The target is ferredoxin, with this sequence: MAGENLTGQQAISEQAQQSAKKYQILHDRPNCIGCAACAAVAPDFWTMHEDGKSDIVGCKKRDDEWEELDIEEKDFQVNKEAADSCPVNVIHIVNKETGEKII

The starting nanobody, numbered sequentially along its chain: QWQLVESGGGLVQAGGSLRLSCTASGFTVSDLNSGWYRQTAGNEREWVAFINIDGDTYYADSVEGRFTISRDNAKNTVYLQMNSLKPEDTAVYYCAAISVGKGLLPPGVYWGQGTPVTVSS

Folding the sequences together gives this model.
């Protein structure tokens, strides 16, 4: 039986990395108007797509076209600034430990 | 080196009109998304309107149908036509240009100095 070097230890490492990611960014992309402020404020996390709307870099896209990304605490403030910059308030941040919707 | 200068604010009676101007220097305003924000004392700045590089326009619900944003590329100027003004429109109005790092400006939101608008009842 070939040892799957990836299964046990890699799953544990990935779970530890996921638990360090205390916050989740949510993007209601269908309602984005494409102002680009989020990408201007937080260019490492937000980019403009050719359809004129923004995307979270490295996100998971849901069936309803919302985008999700789990982030560590060190990335919270810059994404809070991106969310605050959104004129139509379609960027949200949730504390994954408490379930609190911060913005 | 760059500059955004708002003008056109002032005192006007309810129901009146004003046109705000935002003239850019040091960069081409049509290369960036542009918008108007406003701020009352003790509150955060509130988005009012945007015009993107393609010329599409967007408005906050509170001003839609009364305010019109436009751009004159030859004058490097963005306008906000404000009609049917109400006392709650009283604020300092700020022009903003938004760069994602293309062209001459680093990524960021670039603000003018603001122009005060007072709407008397």
């Amino acid at each position: 039986m070939a040892g799957e070097n990836l299964t046990g230890q890699q799953a544990i490492s990935e779970q530890a990395q996921q638990s360090a990611k205390k916050y989740q960014i949510l993007h209601d992309r269908p309602n984005c108007i494409g102002c680009a402020a989020c990408a201007a404020v937080a260019p490492d996390f937000w980019t403009m797509h050719e359809d004129g709307k923004s995307d979270i870099v490295g996100c998971k896209k849901r069936d309803d076209e919302w985008e999700e990304l789990d982030i560590e605490e060190k990335d919270f403030q810059v994404n809070k600034e991106a969310a605050d910059s959104c004129p139509v308030n379609v960027i949200h941040i949730v504390n994954k430990e408490t379930g609190e919707k911060i913005i | 080196q760059w500059q955004l200068v708002e003008s056109g604010g002032g005192l006007v009676q309810a129901g009146g009109s004003l046109r705000l101007s935002c003239t850019a220097s040091g960069f081409t305003v049509s290369d960036l998304n542009s918008g108007w924000y406003r701020q009352t004392a003790g509150n955060e700045r509130e988005w009012v309107a945007f015009i993107n590089i393609d010329g599409d326009t967007y408005y906050a619900d509170s001003v839609e149908g009364r305010f019109t944003i436009s751009r004159d590329n030859a004058k490097n100027t963005v306008y906000l036509q404000m009609n049917s003004l109400k006392p709650e429109d009283t604020a300092v109005y700020y022009c903003a240009a938004i760069s994602v790092g293309k062209g001459l400006l680093p990524p960021g939101v670039y603000w003018g100095q603001g122009t005060p608008v007072t709407v008397s009842s």

All structures and binding outcomes described here were predicted by computer rather than measured.

The first round paired P107I with V109I, and the variant was predicted to roughly match the starting design as a binder. In the nanobody's CDR3 loop, Ile107 rested against the target's Ala40 and Pro43, just as proline had. Ile109, one carbon larger than valine, turned a glancing touch with the target's Ala37 and Val41 into proper packing. That brought no net benefit, so the starting design stayed.

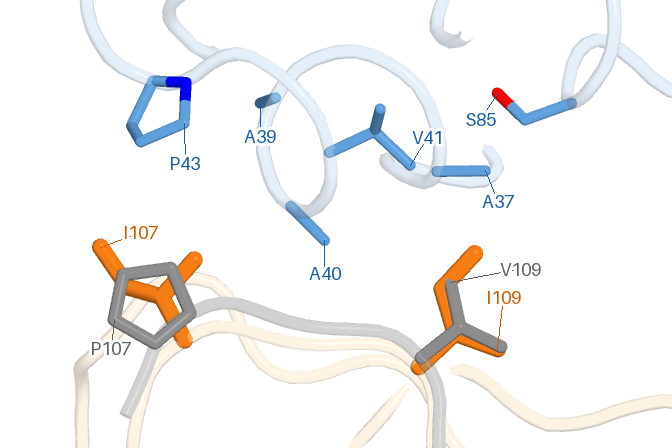
P107I and V109I near the target's Ala37, Ala40, Val41 and Pro43, with old side chains in gray, new ones in orange and target residues in blue. Each close-up shows one of several predicted models, with close polar atoms joined by dashes; some don't hold up in repeat predictions, and the text doesn't count them.

The F50T and I98V variant came next, and its predicted binding was judged far worse. Phe50 in CDR2 had lain against the target's Cys35, and Ile98 in CDR3 against its Ala36 and Ala37. The variant could not be placed reliably on the target. Both swaps removed hydrophobic bulk, which may have left this patch poorly covered.

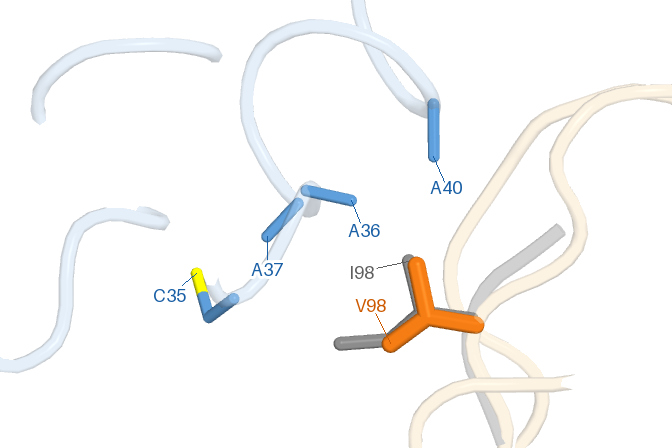
I98V laid onto the earlier design's pose, beside the target's Cys35, Ala36, Ala37 and Ala40.

The bottom line on D31E with V109I was improved predicted binding. Position 31 in CDR1 made no lasting contact as either aspartate or glutamate, while Ile109 settled against the target's Val41, which valine had only brushed. Better packing is a tempting explanation, but V109I had also been part of the opening tie, so neither swap can take sole credit. Both were carried forward in the best design so far.

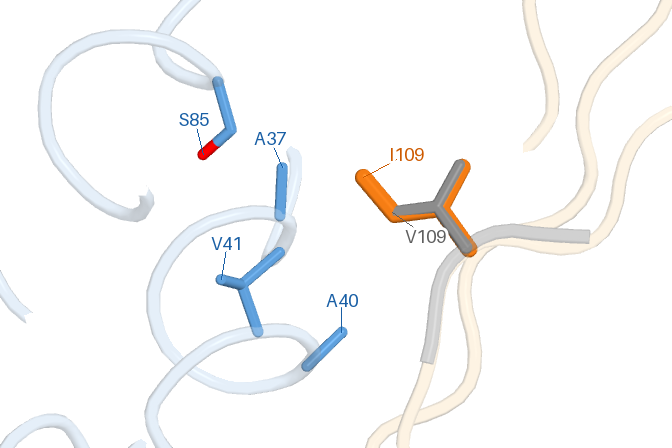
V109I beside the target's Ala37, Ala40, Val41 and Ser85.

With G108K, the nanobody's modelled grip loosened sharply. The backbone of Gly108 in CDR3 had formed a hydrogen bond with the backbone of the target's Ala40, and the lysine variant found no convincing binding position. Glycine has no side chain, so it fits tight spaces and takes backbone angles that other residues resist. The loop may depend on either property.

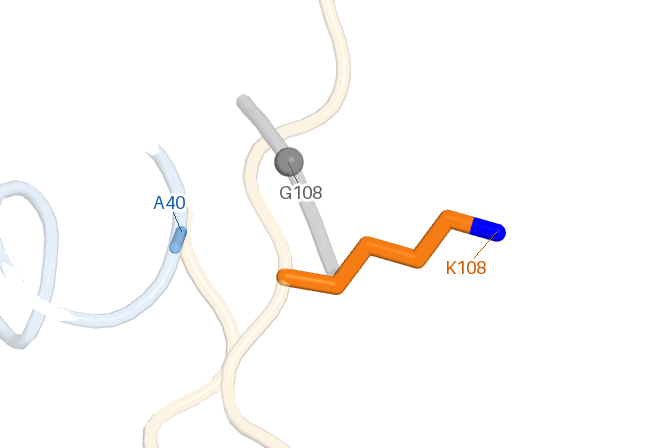
G108K next to the target's Ala40.

Had P107W gone ahead, the best design so far would have remained the better predicted binder by a wide margin. The compact ring of the binder's Pro107 had fitted against the target's Ala40 and Pro43, whereas tryptophan gave no dependable arrangement. Since isoleucine had been tolerated here alongside V109I, excess bulk seems a likelier cause than the loss of proline's rigidity.

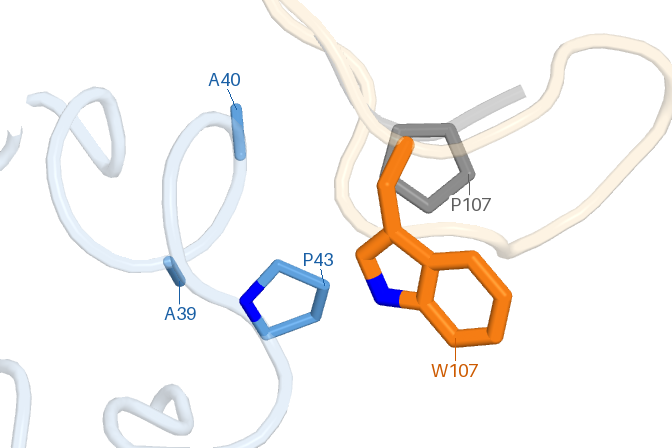
P107W beside the target's Ala39, Ala40 and Pro43.

A variant carrying I98V and P107L was compared with the best design so far, and its computed binding was much poorer. The binder's Ile98 had covered the target's Cys35, Ala36 and Ala37, with Pro107 on the target's Ala40 and Pro43. No trustworthy complex emerged after the swaps. Both variants containing I98V had now fared badly, hinting that isoleucine's extra carbon mattered, though each carried a second change.

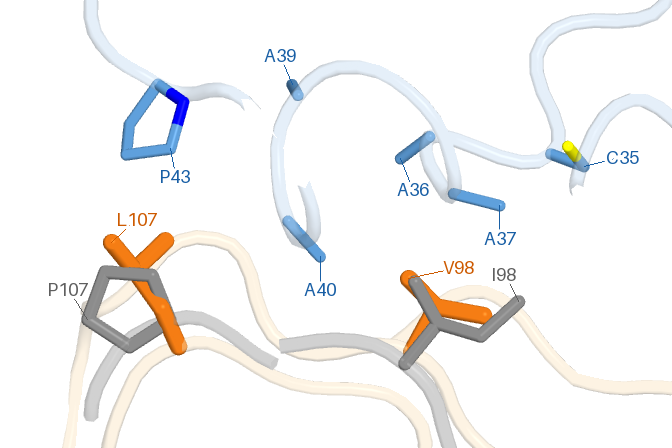
I98V and P107L along the target's Cys35, Ala36, Ala37, Ala40 and Pro43.

For Y58S with I109N, the verdict was far weaker predicted binding. Tyr58 in CDR2 had leaned on the target's Ile33, and the binder's Ile109 on the target's Val41. The variant's placement was too uncertain to read new contacts from. Serine and asparagine are small and polar, so they were probably poor partners for those two greasy side chains.

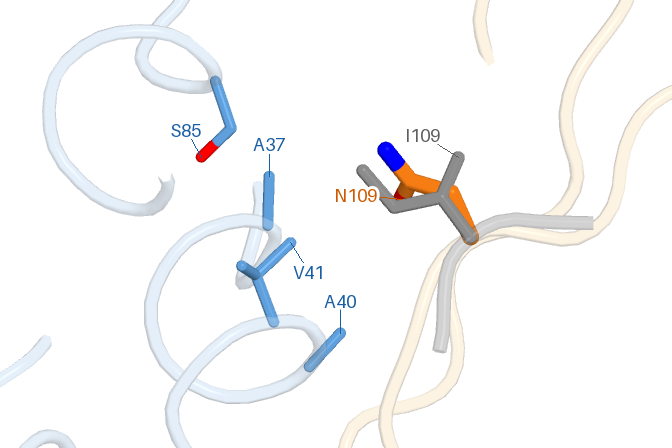
I109N laid onto the earlier design's pose, near the target's Ala37, Ala40, Val41 and Ser85.

The predicted grip of the N33D and G108R variant slackened drastically, leaving no clear binding position. Both original residues had hydrogen-bonded to the target's backbone, Asn33 in CDR1 at Gly34 and Cys35, and Gly108 at Ala40. Aspartate cannot donate a hydrogen bond as asparagine's amide can, and arginine adds a long, charged side chain where there was none. Either could have done the damage.

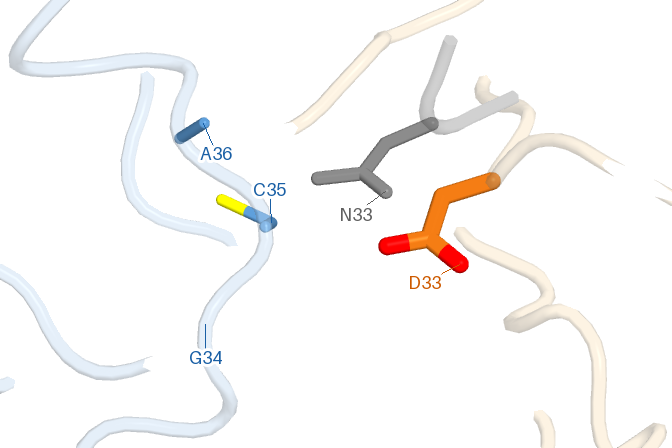
N33D beside the target's Gly34, Cys35 and Ala36.

With N52L and V100I in place, the nanobody was expected to outperform the best design so far. Asn52 in CDR2 had lacked a stable contact, but leucine reached the target's Gly34. In CDR3, Ile100 kept valine's contact with the target's Ala39 and added Ala40. Meanwhile, the binder's Phe50 traded the target's Ile33 and Gly34 for Pro87. Extra hydrocarbon plausibly helped the loops reach these very small target residues, and the two swaps were kept together.

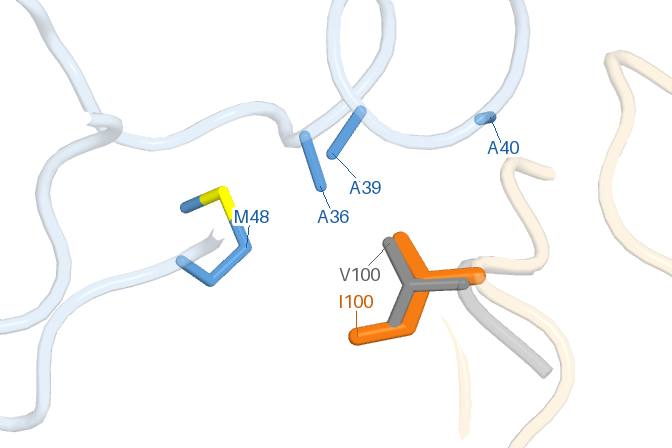
V100I among the target's Ala36, Ala39, Ala40 and Met48.

The S99Y and G108V variant was weighed against this new best, and its predicted binding was judged worse. In CDR3, Ser99 had grazed the target's Ala40, while tyrosine held no steady contact. Val108 only skimmed Ala40 and lost the backbone hydrogen bond.

The whole nanobody also shifted. Its Tyr37 met the target's Ser85, its Glu44 formed a salt bridge with the target's Lys80, and its Trp47 hydrogen-bonded to the target's backbone at Cys86. In exchange, its Trp47, Ile100 and Ile109 came away from the target's Val88, Ala39 and Val41, respectively. The new framework contacts apparently could not make up for a dislodged CDR3.

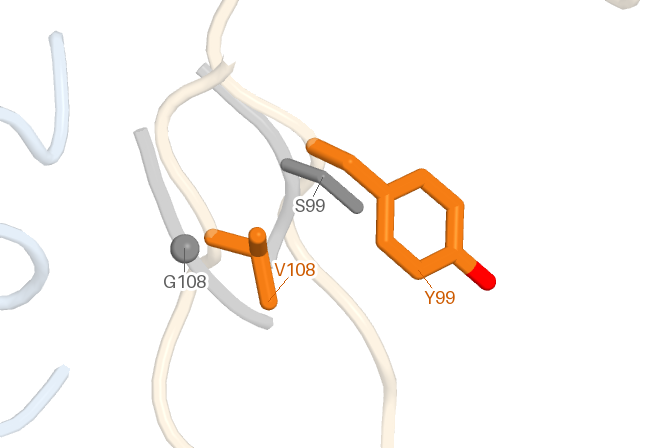
G108V and S99Y, with the old binder laid onto the new pose.

The upshot of L52D with G108K was much poorer predicted binding. The binder's Leu52 had covered the target's Gly34, and its Gly108 had bonded to the target's Ala40, but the variant had no reliable fit. A carboxylate is costly to pull out of water and may be ill suited to leucine's spot. However, G108K alone had already caused a large drop, so the effect of L52D remained unclear.

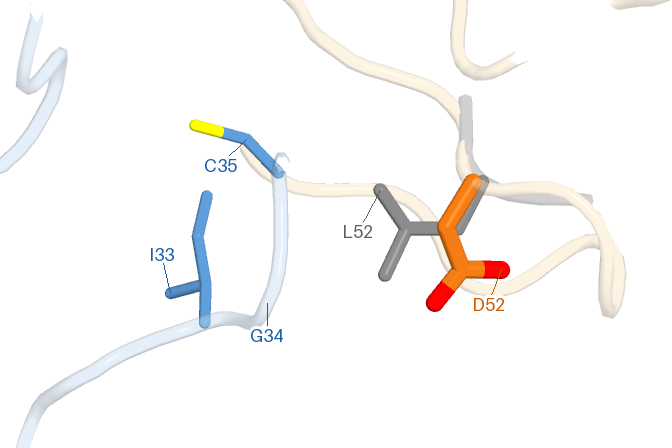
L52D laid onto the earlier design's pose, near the target's Ile33, Gly34 and Cys35.

Under I100H, the computed grip loosened. The binder's Ile100 had sat on the target's Ala39 and Ala40, whereas histidine lay across Ala36, Ala39 and Met48. Elsewhere, the binder's Trp47 lost the target's Val88, and its Pro107 lost the target's Ala40. The flat, polar ring may have found its own contacts at the expense of the surrounding fit.

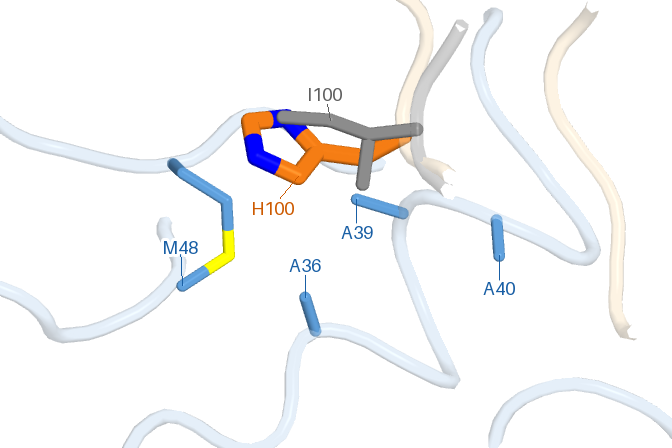
I100H among the target's Ala36, Ala39, Ala40 and Met48.

Adopting P107A and G108K would have left the best design so far well ahead in predicted binding. Both binder positions had engaged the target's Ala40, proline through packing and glycine through its backbone hydrogen bond, and both replacements merely brushed it. The binder's Trp47 also parted from the target's Val88. With G108K present, alanine's share of the loss could not be separated out.

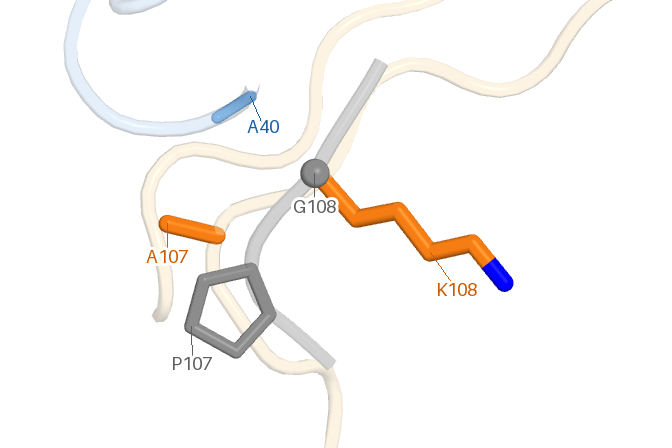
P107A and G108K by the target's Ala40, with the old binder laid onto the new pose.

The F50L variant was assessed in the next round, and its predicted binding was judged better. The binder's Phe50 had been touching the target's Cys35 and Pro87. Leucine kept Cys35 and exchanged Pro87 for the target's Ile33, while the binder's Asn33 stopped packing against Cys35 but retained its hydrogen bonds. Leucine may fit this target loop more neatly than a rigid ring, while offering more hydrophobic reach than the threonine tried earlier alongside I98V. The swap joined the best design so far.

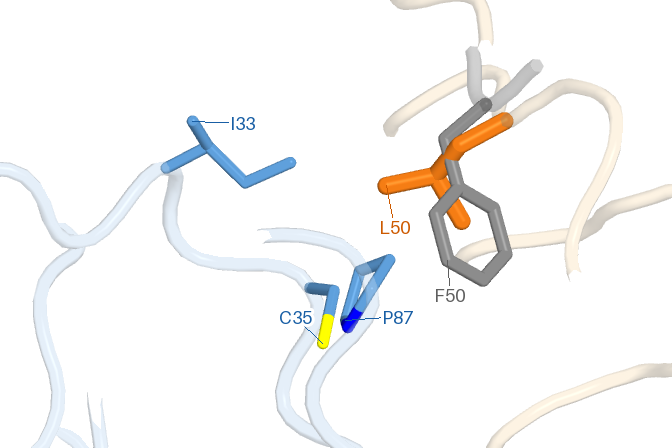
F50L beside the target's Ile33, Cys35 and Pro87.

The bottom line on S99D with I109L was a steep fall in predicted binding. The binder's Asp99 grazed the target's Ala40 just as serine had, and its Leu109 kept the target's Val41 while adding Ala37, so the local contacts did not explain the result. One possible contributor lay further away, where the binder's Glu44 came close to the target's Asp84, bringing two negative charges together.

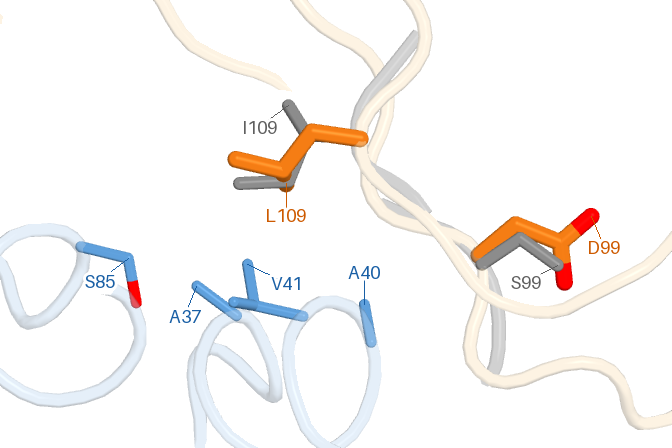
I109L and S99D with the target's Ala37, Ala40, Val41 and Ser85.

With I100T and G108K, the modelled hold weakened greatly. The binder's Ile100, by now nestled against the target's Ala39 and Met48, became a smaller, more polar threonine that only skimmed those residues and Ala36. The binder's Leu50 lost the target's Ile33, and its Glu44 again approached the target's Asp84. Lys108 kept the backbone hydrogen bond to the target's Ala40 this time, so that bond alone was evidently not enough.

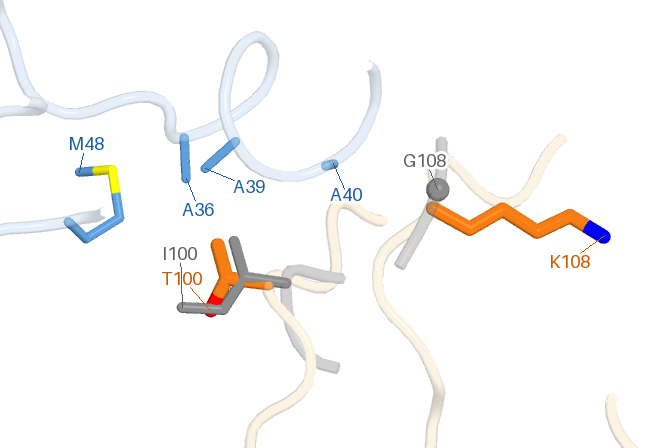
I100T and G108K near the target's Ala36, Ala39, Ala40 and Met48.

Had S99R been adopted, the best design so far would still have been the better predicted binder. Serine and arginine alike made only faint contact with the target's Ala40, so the contacts offered no explanation. Every variant that enlarged the binder's Ser99 had lost ground, which suggests that a small residue suits the loop, although only arginine was tested alone.

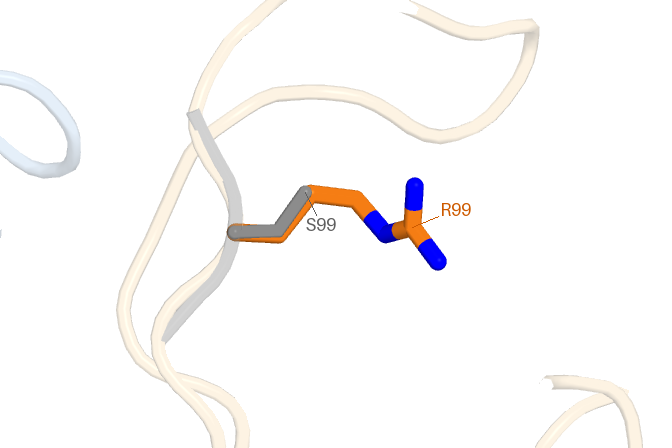
S99R in close-up, with no target residue near enough to be drawn.

The I100M variant was set against the best design so far, and its computed binding was judged far worse. Methionine kept isoleucine's contacts with the target's Ala39 and Met48 and added Ala36, so lost contacts could not account for the drop. A long, flexible side chain may cost more to fix in place than a compact, branched one. As with histidine, touching more of the target did not make a better design.

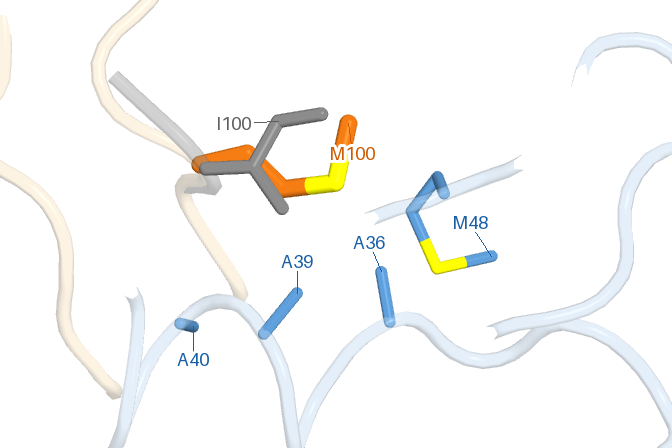
I100M among the target's Ala36, Ala39, Ala40 and Met48.

The best design overall carried D31E, F50L, N52L, V100I and V109I. It was predicted to bind far better than the starting nanobody, with a confidently modelled interface.

Its sequence: QWQLVESGGGLVQAGGSLRLSCTASGFTVSELNSGWYRQTAGNEREWVALILIDGDTYYADSVEGRFTISRDNAKNTVYLQMNSLKPEDTAVYYCAAISIGKGLLPPGIYWGQGTPVTVSS

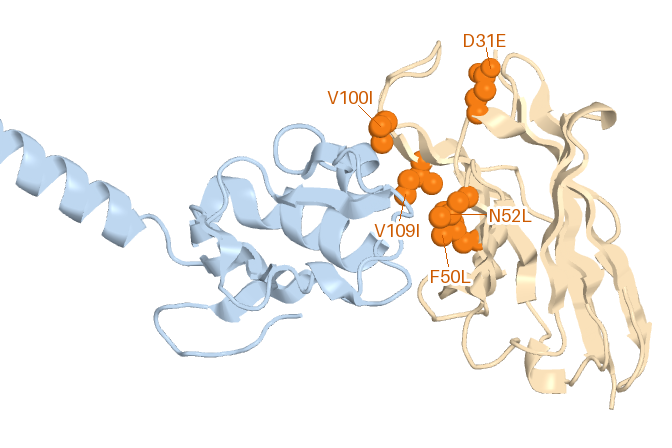
The whole final complex, with the target in pale blue, the binder in pale orange and the side chains that differ from the start as orange spheres.

For this ferredoxin, the predictions favor close hydrophobic packing supported by hydrogen bonds to the target's backbone. The target's loop from Ile33 to Cys35 is best met by the binder's Asn33 amide, a medium-sized hydrophobe such as leucine at 50 and the ring of Tyr58. Leucine at 52 was part of a favorable pair, and the framework's Trp47 covers the target's Pro87.

Along the target's alanine-rich stretch from Ala36 to Pro43, and at its Met48, they favor a CDR3 with branched, nonpolar isoleucines at 98, 100 and 109, a small serine at 99, a compact residue such as proline at 107, and glycine at 108 bonding to the target's Ala40. They argue against any side chain tried at 108, a bulky ring at 107, and polar or long, flexible residues at 100. Less certainly, because those swaps came in pairs, they also disfavor shrinking the hydrophobic contacts or replacing interface residues with acidic ones.